# A nanobody against a Bacteroidota Mov34/MPN/PAD-1 family protein

The surface this nanobody covers, on a Mov34/MPN/PAD-1 family protein from Bacteroidota, centres on a loop rich in phenylalanine. Around it lie other loops, a few strand residues and a helix bearing a tryptophan and an aspartate.

Target sequence: MSNMCKAIRFKLPNNEILQINGDVIKKLSSFKQIESKSTEAGGILLGRIIKETNHLIIDELTIPSHNDVRKRFYFKRNKNSHQEIVDIRWLESDKTENYFGEWHTHAEDIPIPSSVDKNDWRRRVKEDKLFLFFLISIIVGRKNIGVWLTDKNKKTVKLRKINVGI

Starting nanobody: EVQLVESGGGLVQPGGSLRLSCTASGMISGSFEIGWYRQAPGNQRELAATIDSVDLANYADSVKGRFTISRDKNTVYLQMNSLKPEDTAVYYCHLQLKENWRDSPTYWGQGTQVTVSS

Modelled complex:
Amino acid sequence: MSNMCKAIRFKLPNNEILQINGDVIKKLSSFKQIESKSTEAGGILLGRIIKETNHLIIDELTIPSHNDVRKRFYFKRNKNSHQEIVDIRWLESDKTENYFGEWHTHAEDIPIPSSVDKNDWRRRVKEDKLFLFFLISIIVGRKNIGVWLTDKNKKTVKLRKINVGI
Amino acid sequence: EVQLVESGGGLVQPGGSLRLSCTASGMISGSFEIGWYRQAPGNQRELAATIDSVDLANYADSVKGRFTISRDKNTVYLQMNSLKPEDTAVYYCHLQLKENWRDSPTYWGQGTQVTVSS
Repeated sequence: MSNMCKAIRFKLPNNEILQINGDVIKKLSSFKQIESKSTEAGGILLGRIIKETNHLIIDELTIPSHNDVRKRFYFKRNKNSHQEIVDIRWLESDKTENYFGEWHTHAEDIPIPSSVDKNDWRRRVKEDKLFLFFLISIIVGRKNIGVWLTDKNKKTVKLRKINVGI
Repeated sequence: EVQLVESGGGLVQPGGSLRLSCTASGMISGSFEIGWYRQAPGNQRELAATIDSVDLANYADSVKGRFTISRDKNTVYLQMNSLKPEDTAVYYCHLQLKENWRDSPTYWGQGTQVTVSS
């Protein structure tokens, strides 16, 4: 257990915290595109709001399914397969676990969203039935994970990682 | 049932300023968006400004740079500067809550008149 991933925290625009739990980080890291023929992976981020603090917690994700399209530089999730998991988790959690956004991998060390990624995120924030009024997006690179927030103003900002301190 | 109480409207000369406020009954928390839509006579109601639970603001192009929305707990403020006759409208406070990904109930205030005399 000495190799368990720790949670990672990011600063939201209102100075509250977005936390990604360690087990989520571990699952995301298992899909890194390390080998030359590795395909992109992706899915949906699930999470909850901590009422006492208004912090956001991402504590679950969906993973690639048989029906997803996966290529070295392209991932398209099968909407029905992932939506079924979202619905099940929402009901099982007594309606506290909700759709927060999406994740996918890039075959690069330090991930940067493409124009296609940004356009897709802007479309999702307008068209998807999100629990938040914005979309959280994670891109998993080989060496780093990036986290972005897209609002309905079509602005995408990279969230700043918070160093764990006292 | 959430109720929205607006104030701060009135008559002002072009170039003047007004500050609107809207208070939601009870505490609002979790996932929400609150702000103002406006409606001039004969027109459809349109977005003026909103702010969400993480303090991200959204403005109509026609008010950017002149209007500033801000929030303190369950009260939202709209500072309207450099007012133009085109800003004359009834301003309605609007709250949208997200109870879950399916249910997003909305609430409207009674409206407050803003009149910018030419």

All structures and outcomes here come from computational predictions assessed at the interface, not from measurements. Residues are numbered sequentially along each chain, without an antibody numbering scheme. Every edit is to the nanobody, and each mutant is built on and compared with the reference, the best design so far.

## CDR1 and CDR3 at the phenylalanine loop and helix

S31 in CDR1 rests on target F131 and hydrogen-bonds to its backbone. Is S31D predicted to be an improvement?

No, it is a large step backward, and no reliable bound pose emerges. Aspartate probably cannot replace the serine hydroxyl as a hydrogen-bond donor, and it brings a charge against an aromatic ring.

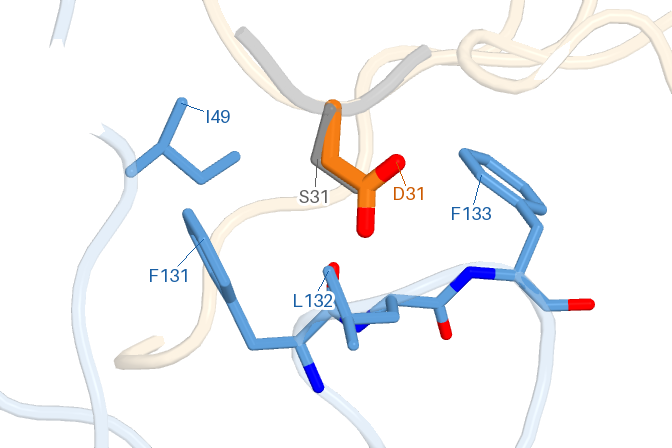
S31D is laid onto the reference pose near target F131, L132 and F133, with the old side chain gray, the new one orange and target residues blue. Only one of the repeated predictions is pictured each time, with dashes for its possible hydrogen bonds; the text follows the consensus of the predictions, so the two can differ.

Q96 in CDR3 lies against target F133. How does Q96E affect the computed favourability of binding?

It goes up, and this mutant becomes the reference. Glutamate keeps the F133 contact and is almost the same shape, so charge is the likely cause. The target has lysines in this region, though no new salt bridge appears.

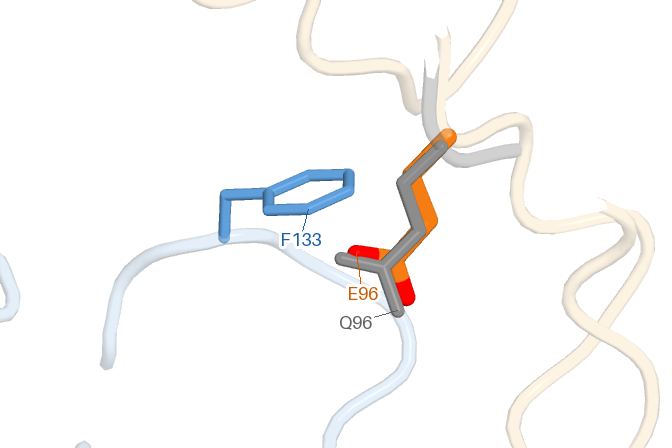
Q96E is shown beside target F133.

N100 in CDR3 leans on W90 of the target helix. Would you keep N100S or drop it?

Either way, predicted binding barely shifts, so the reference retains N100. Serine also reaches W90, suggesting that this contact does not need the amide.

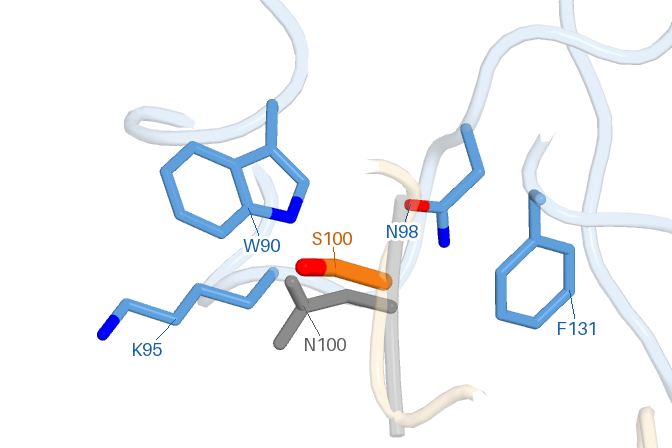
N100S is shown with target W90, K95, N98 and F131.

F32 in CDR1 only grazes target F133. Is F32M tolerated without loss of predicted affinity?

No, affinity is lost in the model. Methionine makes equally little contact, but the backbone hydrogen bond from nanobody G30 to target N54 disappears. The ring may serve to hold CDR1 in shape.

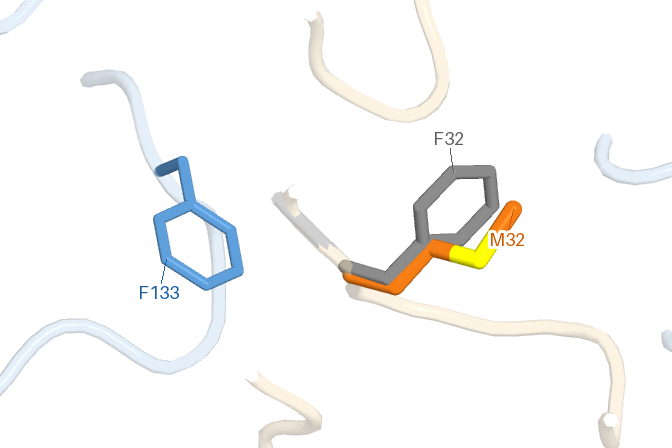
F32M is shown next to target F133.

W101 in CDR3 spreads over target D87, W90, K129 and F131, and its backbone hydrogen-bonds to target N98. What is the verdict on W101R?

It is predicted to be detrimental. Arginine forms a salt bridge with D87 and still touches W90, but gives up the other contacts. The ion pair apparently does not make up for them.

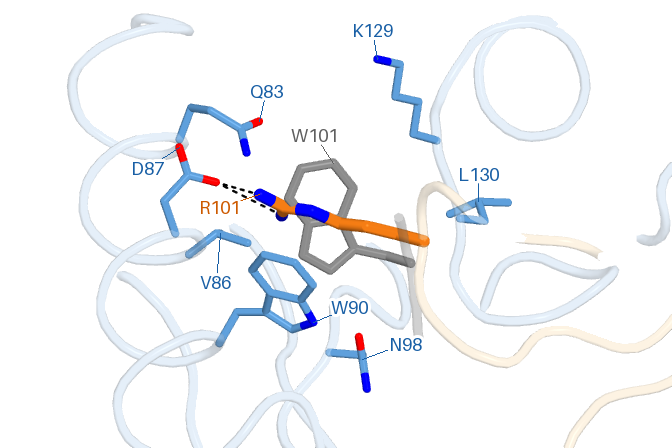
W101R is shown among target Q83, D87, W90, N98 and K129.

## CDR2 beside target P13

Nanobody L56 sits against target P13 and D151. Does L56H improve on the reference?

No, the prediction is far worse, with no dependable placement of the nanobody. A flat, polar imidazole probably fits poorly where leucine offers a nonpolar surface to the proline.

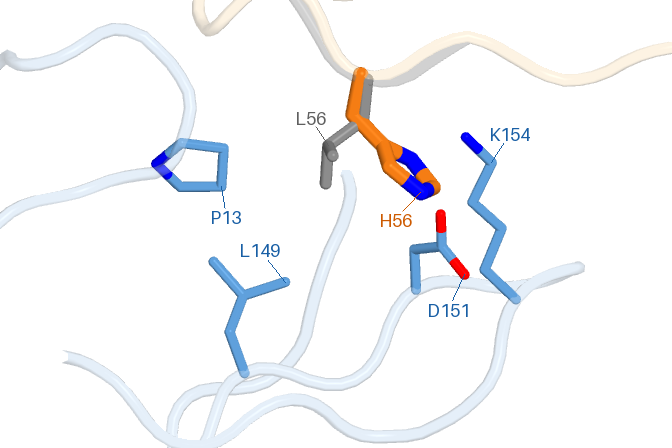
L56H is overlaid on the reference pose near target P13, L149 and D151.

## The tip of CDR3

Nanobody W101 still touches target D87, W90, K129 and F131, with its backbone bonded to target N98. What does W101N do to the computed favourability of binding?

It rises sharply, and the new reference carries Q96E+W101N. Asparagine contacts target W90 and N98, keeps the backbone bond and adds a hydrogen bond to the backbone of target Y99. Elsewhere, nanobody V54 reaches target P13 and nanobody N100 reaches target K95. A compact polar side chain may let the loop settle in a way that neither tryptophan nor the long arginine allows.

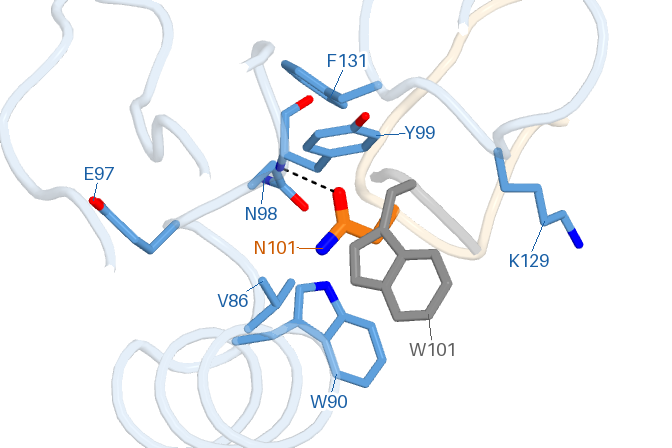
W101N is shown with target W90, N98, Y99, K129 and F131.

## CDR1 and CDR2 around the central loop

Nanobody F32 has only a glancing contact with target F133. Would you keep F32I or drop it?

Drop it, as predicted binding suffers badly. Isoleucine hardly meets F133 either. Nanobody D52 gains a contact with target F134, but the G30 bond to target N54 is lost, as are the V54 and N100 contacts just acquired. Both replacements for F32 break the same G30 bond, which supports a structural role for the ring.

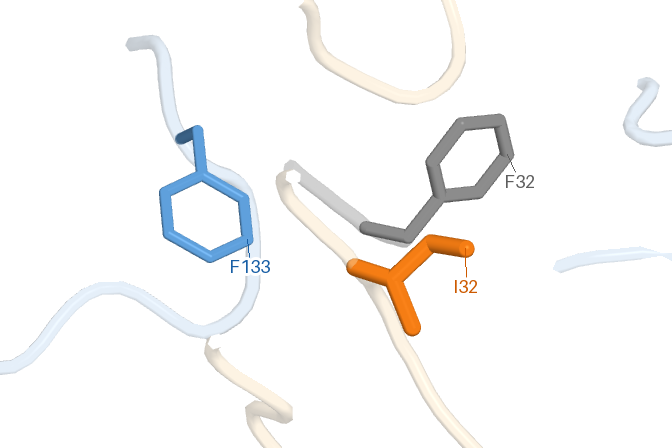
F32I is shown beside target F133.

S29 in CDR1 just brushes target N54. Is S29Y tolerated without loss of predicted affinity?

No, modelled affinity falls. Tyrosine lies against target E52 and T53, and nanobody G30 gains a backbone-to-backbone hydrogen bond with T53. These added contacts do not explain the decline.

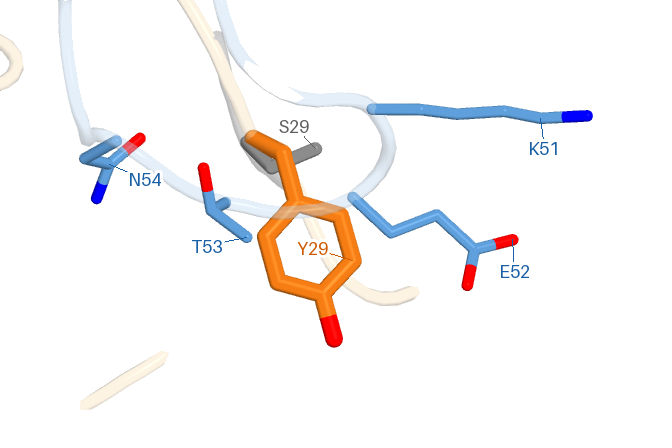
S29Y is shown with target K51, E52, T53 and N54.

D55 in CDR2 rests against target N14. What is the verdict on D55E?

It is neutral in the prediction, and D55 stays. Glutamate has the same charge and makes the same contact, so there seems to be room for its extra methylene.

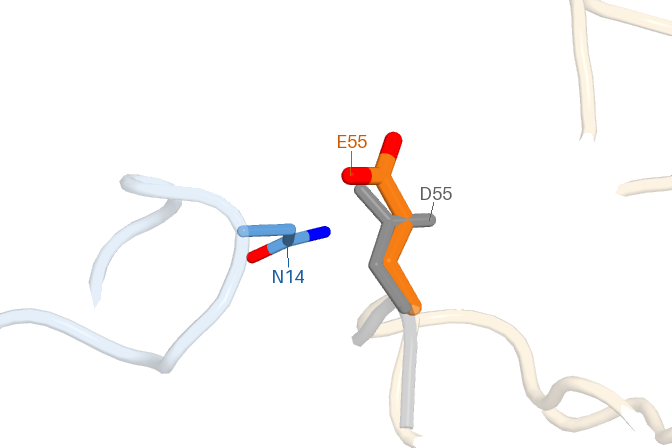
D55E is shown next to target N14.

Nanobody S31 still contacts target F131 and bonds to its backbone. Is S31D an improvement when the reference carries Q96E+W101N?

No, it is again predicted to be far worse and yields no trustworthy pose. The same result in two backgrounds points to a local need, probably for a small, uncharged hydrogen-bond donor.

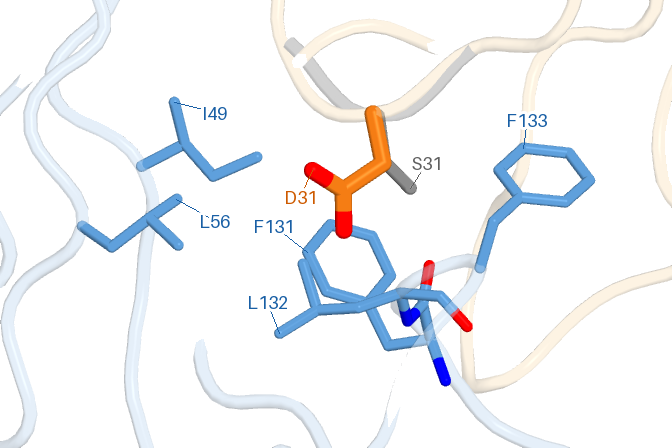
S31D is superimposed on the reference pose near target I49, F131, L132 and F133.

## CDR3 against target F133

Nanobody E96 touches the ring of target F133. How does E96R change the computed favourability of binding?

It drops steeply, although arginine still touches F133. Acidic now ranks above neutral here, and basic well below acidic. That order suggests an electrostatic preference, perhaps involving target K152, though arginine's greater length could also matter.

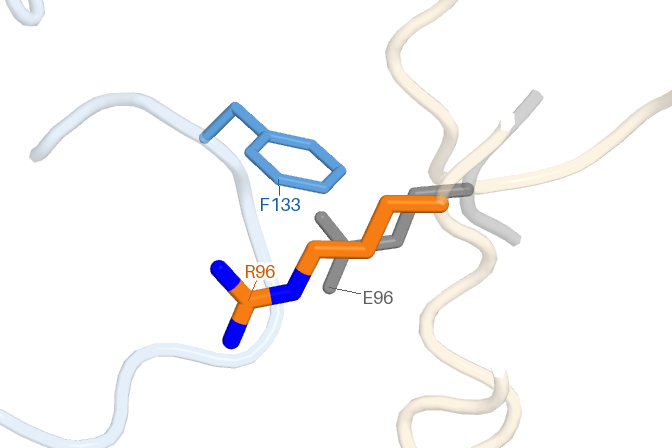
E96R is shown against target F133.

## CDR1 and CDR2 at the two target asparagines

G30 in CDR1 hydrogen-bonds through its backbone to target N54. Would you keep G30R or drop it?

Drop it, because predicted binding suffers. Arginine lies along target I49, K51 and N54 and bonds to the K51 backbone, replacing the original hydrogen bond. Nanobody N58 and N101 gain bonds to target N153 and N98 respectively, while N101 leaves target W90. The loop may depend on glycine's backbone freedom, which the extra contacts do not repay.

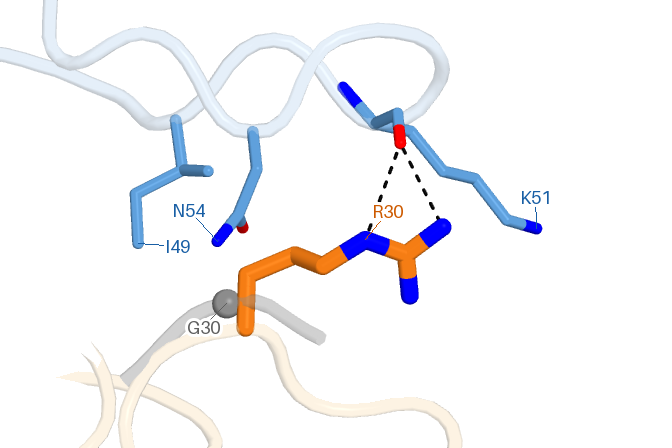
G30R is shown with target I49, K51 and N54.

S53 in CDR2 makes a backbone hydrogen bond to target N14. Is S53L tolerated without loss of predicted affinity?

Yes, modelled affinity even improves, and the reference becomes S53L+Q96E+W101N. Leucine preserves the backbone bond and adds nonpolar contact with target F134, a likely source of the gain.

CDR3 also rearranges, which may contribute. The backbone of nanobody E99 bonds to target W90, and nanobody N101 bonds to target Q83 and the K129 backbone. N101 gives up its W90 contact and its backbone bond to target N98, and nanobody N100 leaves target K95.

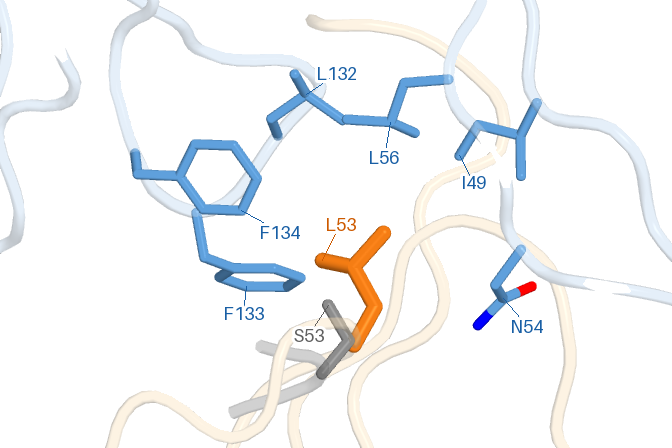
S53L is shown with target I49, N54, L132, F133 and F134.

## CDR3 between the helix and the central loop

Nanobody N101 now bonds to target Q83 and the K129 backbone, and nestles against K129, L130 and F131. What is the verdict on N101W?

It is computed to be detrimental, so N101 stays. Tryptophan contacts target W90 and restores the backbone bond to target N98, but loses asparagine's interactions. This again suggests that a compact polar residue suits the site better than a bulky one.

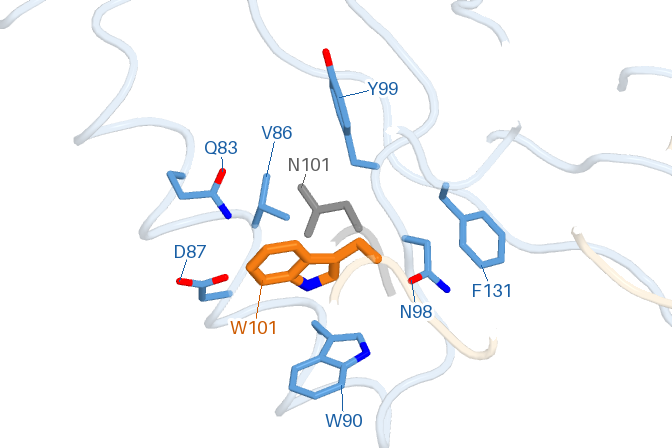
N101W is shown among target Q83, W90, N98, Y99 and F131.

## What this target wants from a binder

The best design overall is S53L+Q96E+W101N. It has a confidently modelled interface and is predicted to bind far better than the starting nanobody.

Its sequence is: EVQLVESGGGLVQPGGSLRLSCTASGMISGSFEIGWYRQAPGNQRELAATIDLVDLANYADSVKGRFTISRDKNTVYLQMNSLKPEDTAVYYCHLELKENNRDSPTYWGQGTQVTVSS

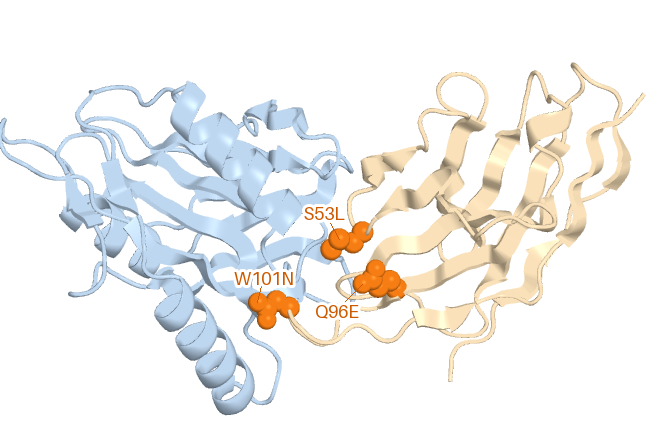
The final complex is shown with the target pale blue, the nanobody pale orange and the side chains that differ from the start as orange spheres.

The predictions favor a binder that wraps the target loop from K129 to F134. Nanobody S31 and K98 bond to its backbone, while E33, D52 and E96 surround target F133. Nonpolar L53, V54 and L56 in CDR2 cover target F134, with the last two also reaching P13. Salt bridges from nanobody E33 to target K152 and from nanobody R102 to target D87 flank this core, though neither is tested by an edit.

Among the nanobody side chains tried, the models prefer serine at 31, leucine at 53 and 56, glutamate at 96 and asparagine at 101. They also favor keeping G30 and F32, probably for the shape of CDR1. Position 55 accepts either acidic residue, and position 100 accepts asparagine or serine.

They disfavor aspartate at 31, histidine at 56, arginine at 96, methionine or isoleucine at 32, and the large side chains tried at 29, 30 and 101, even where these add contacts.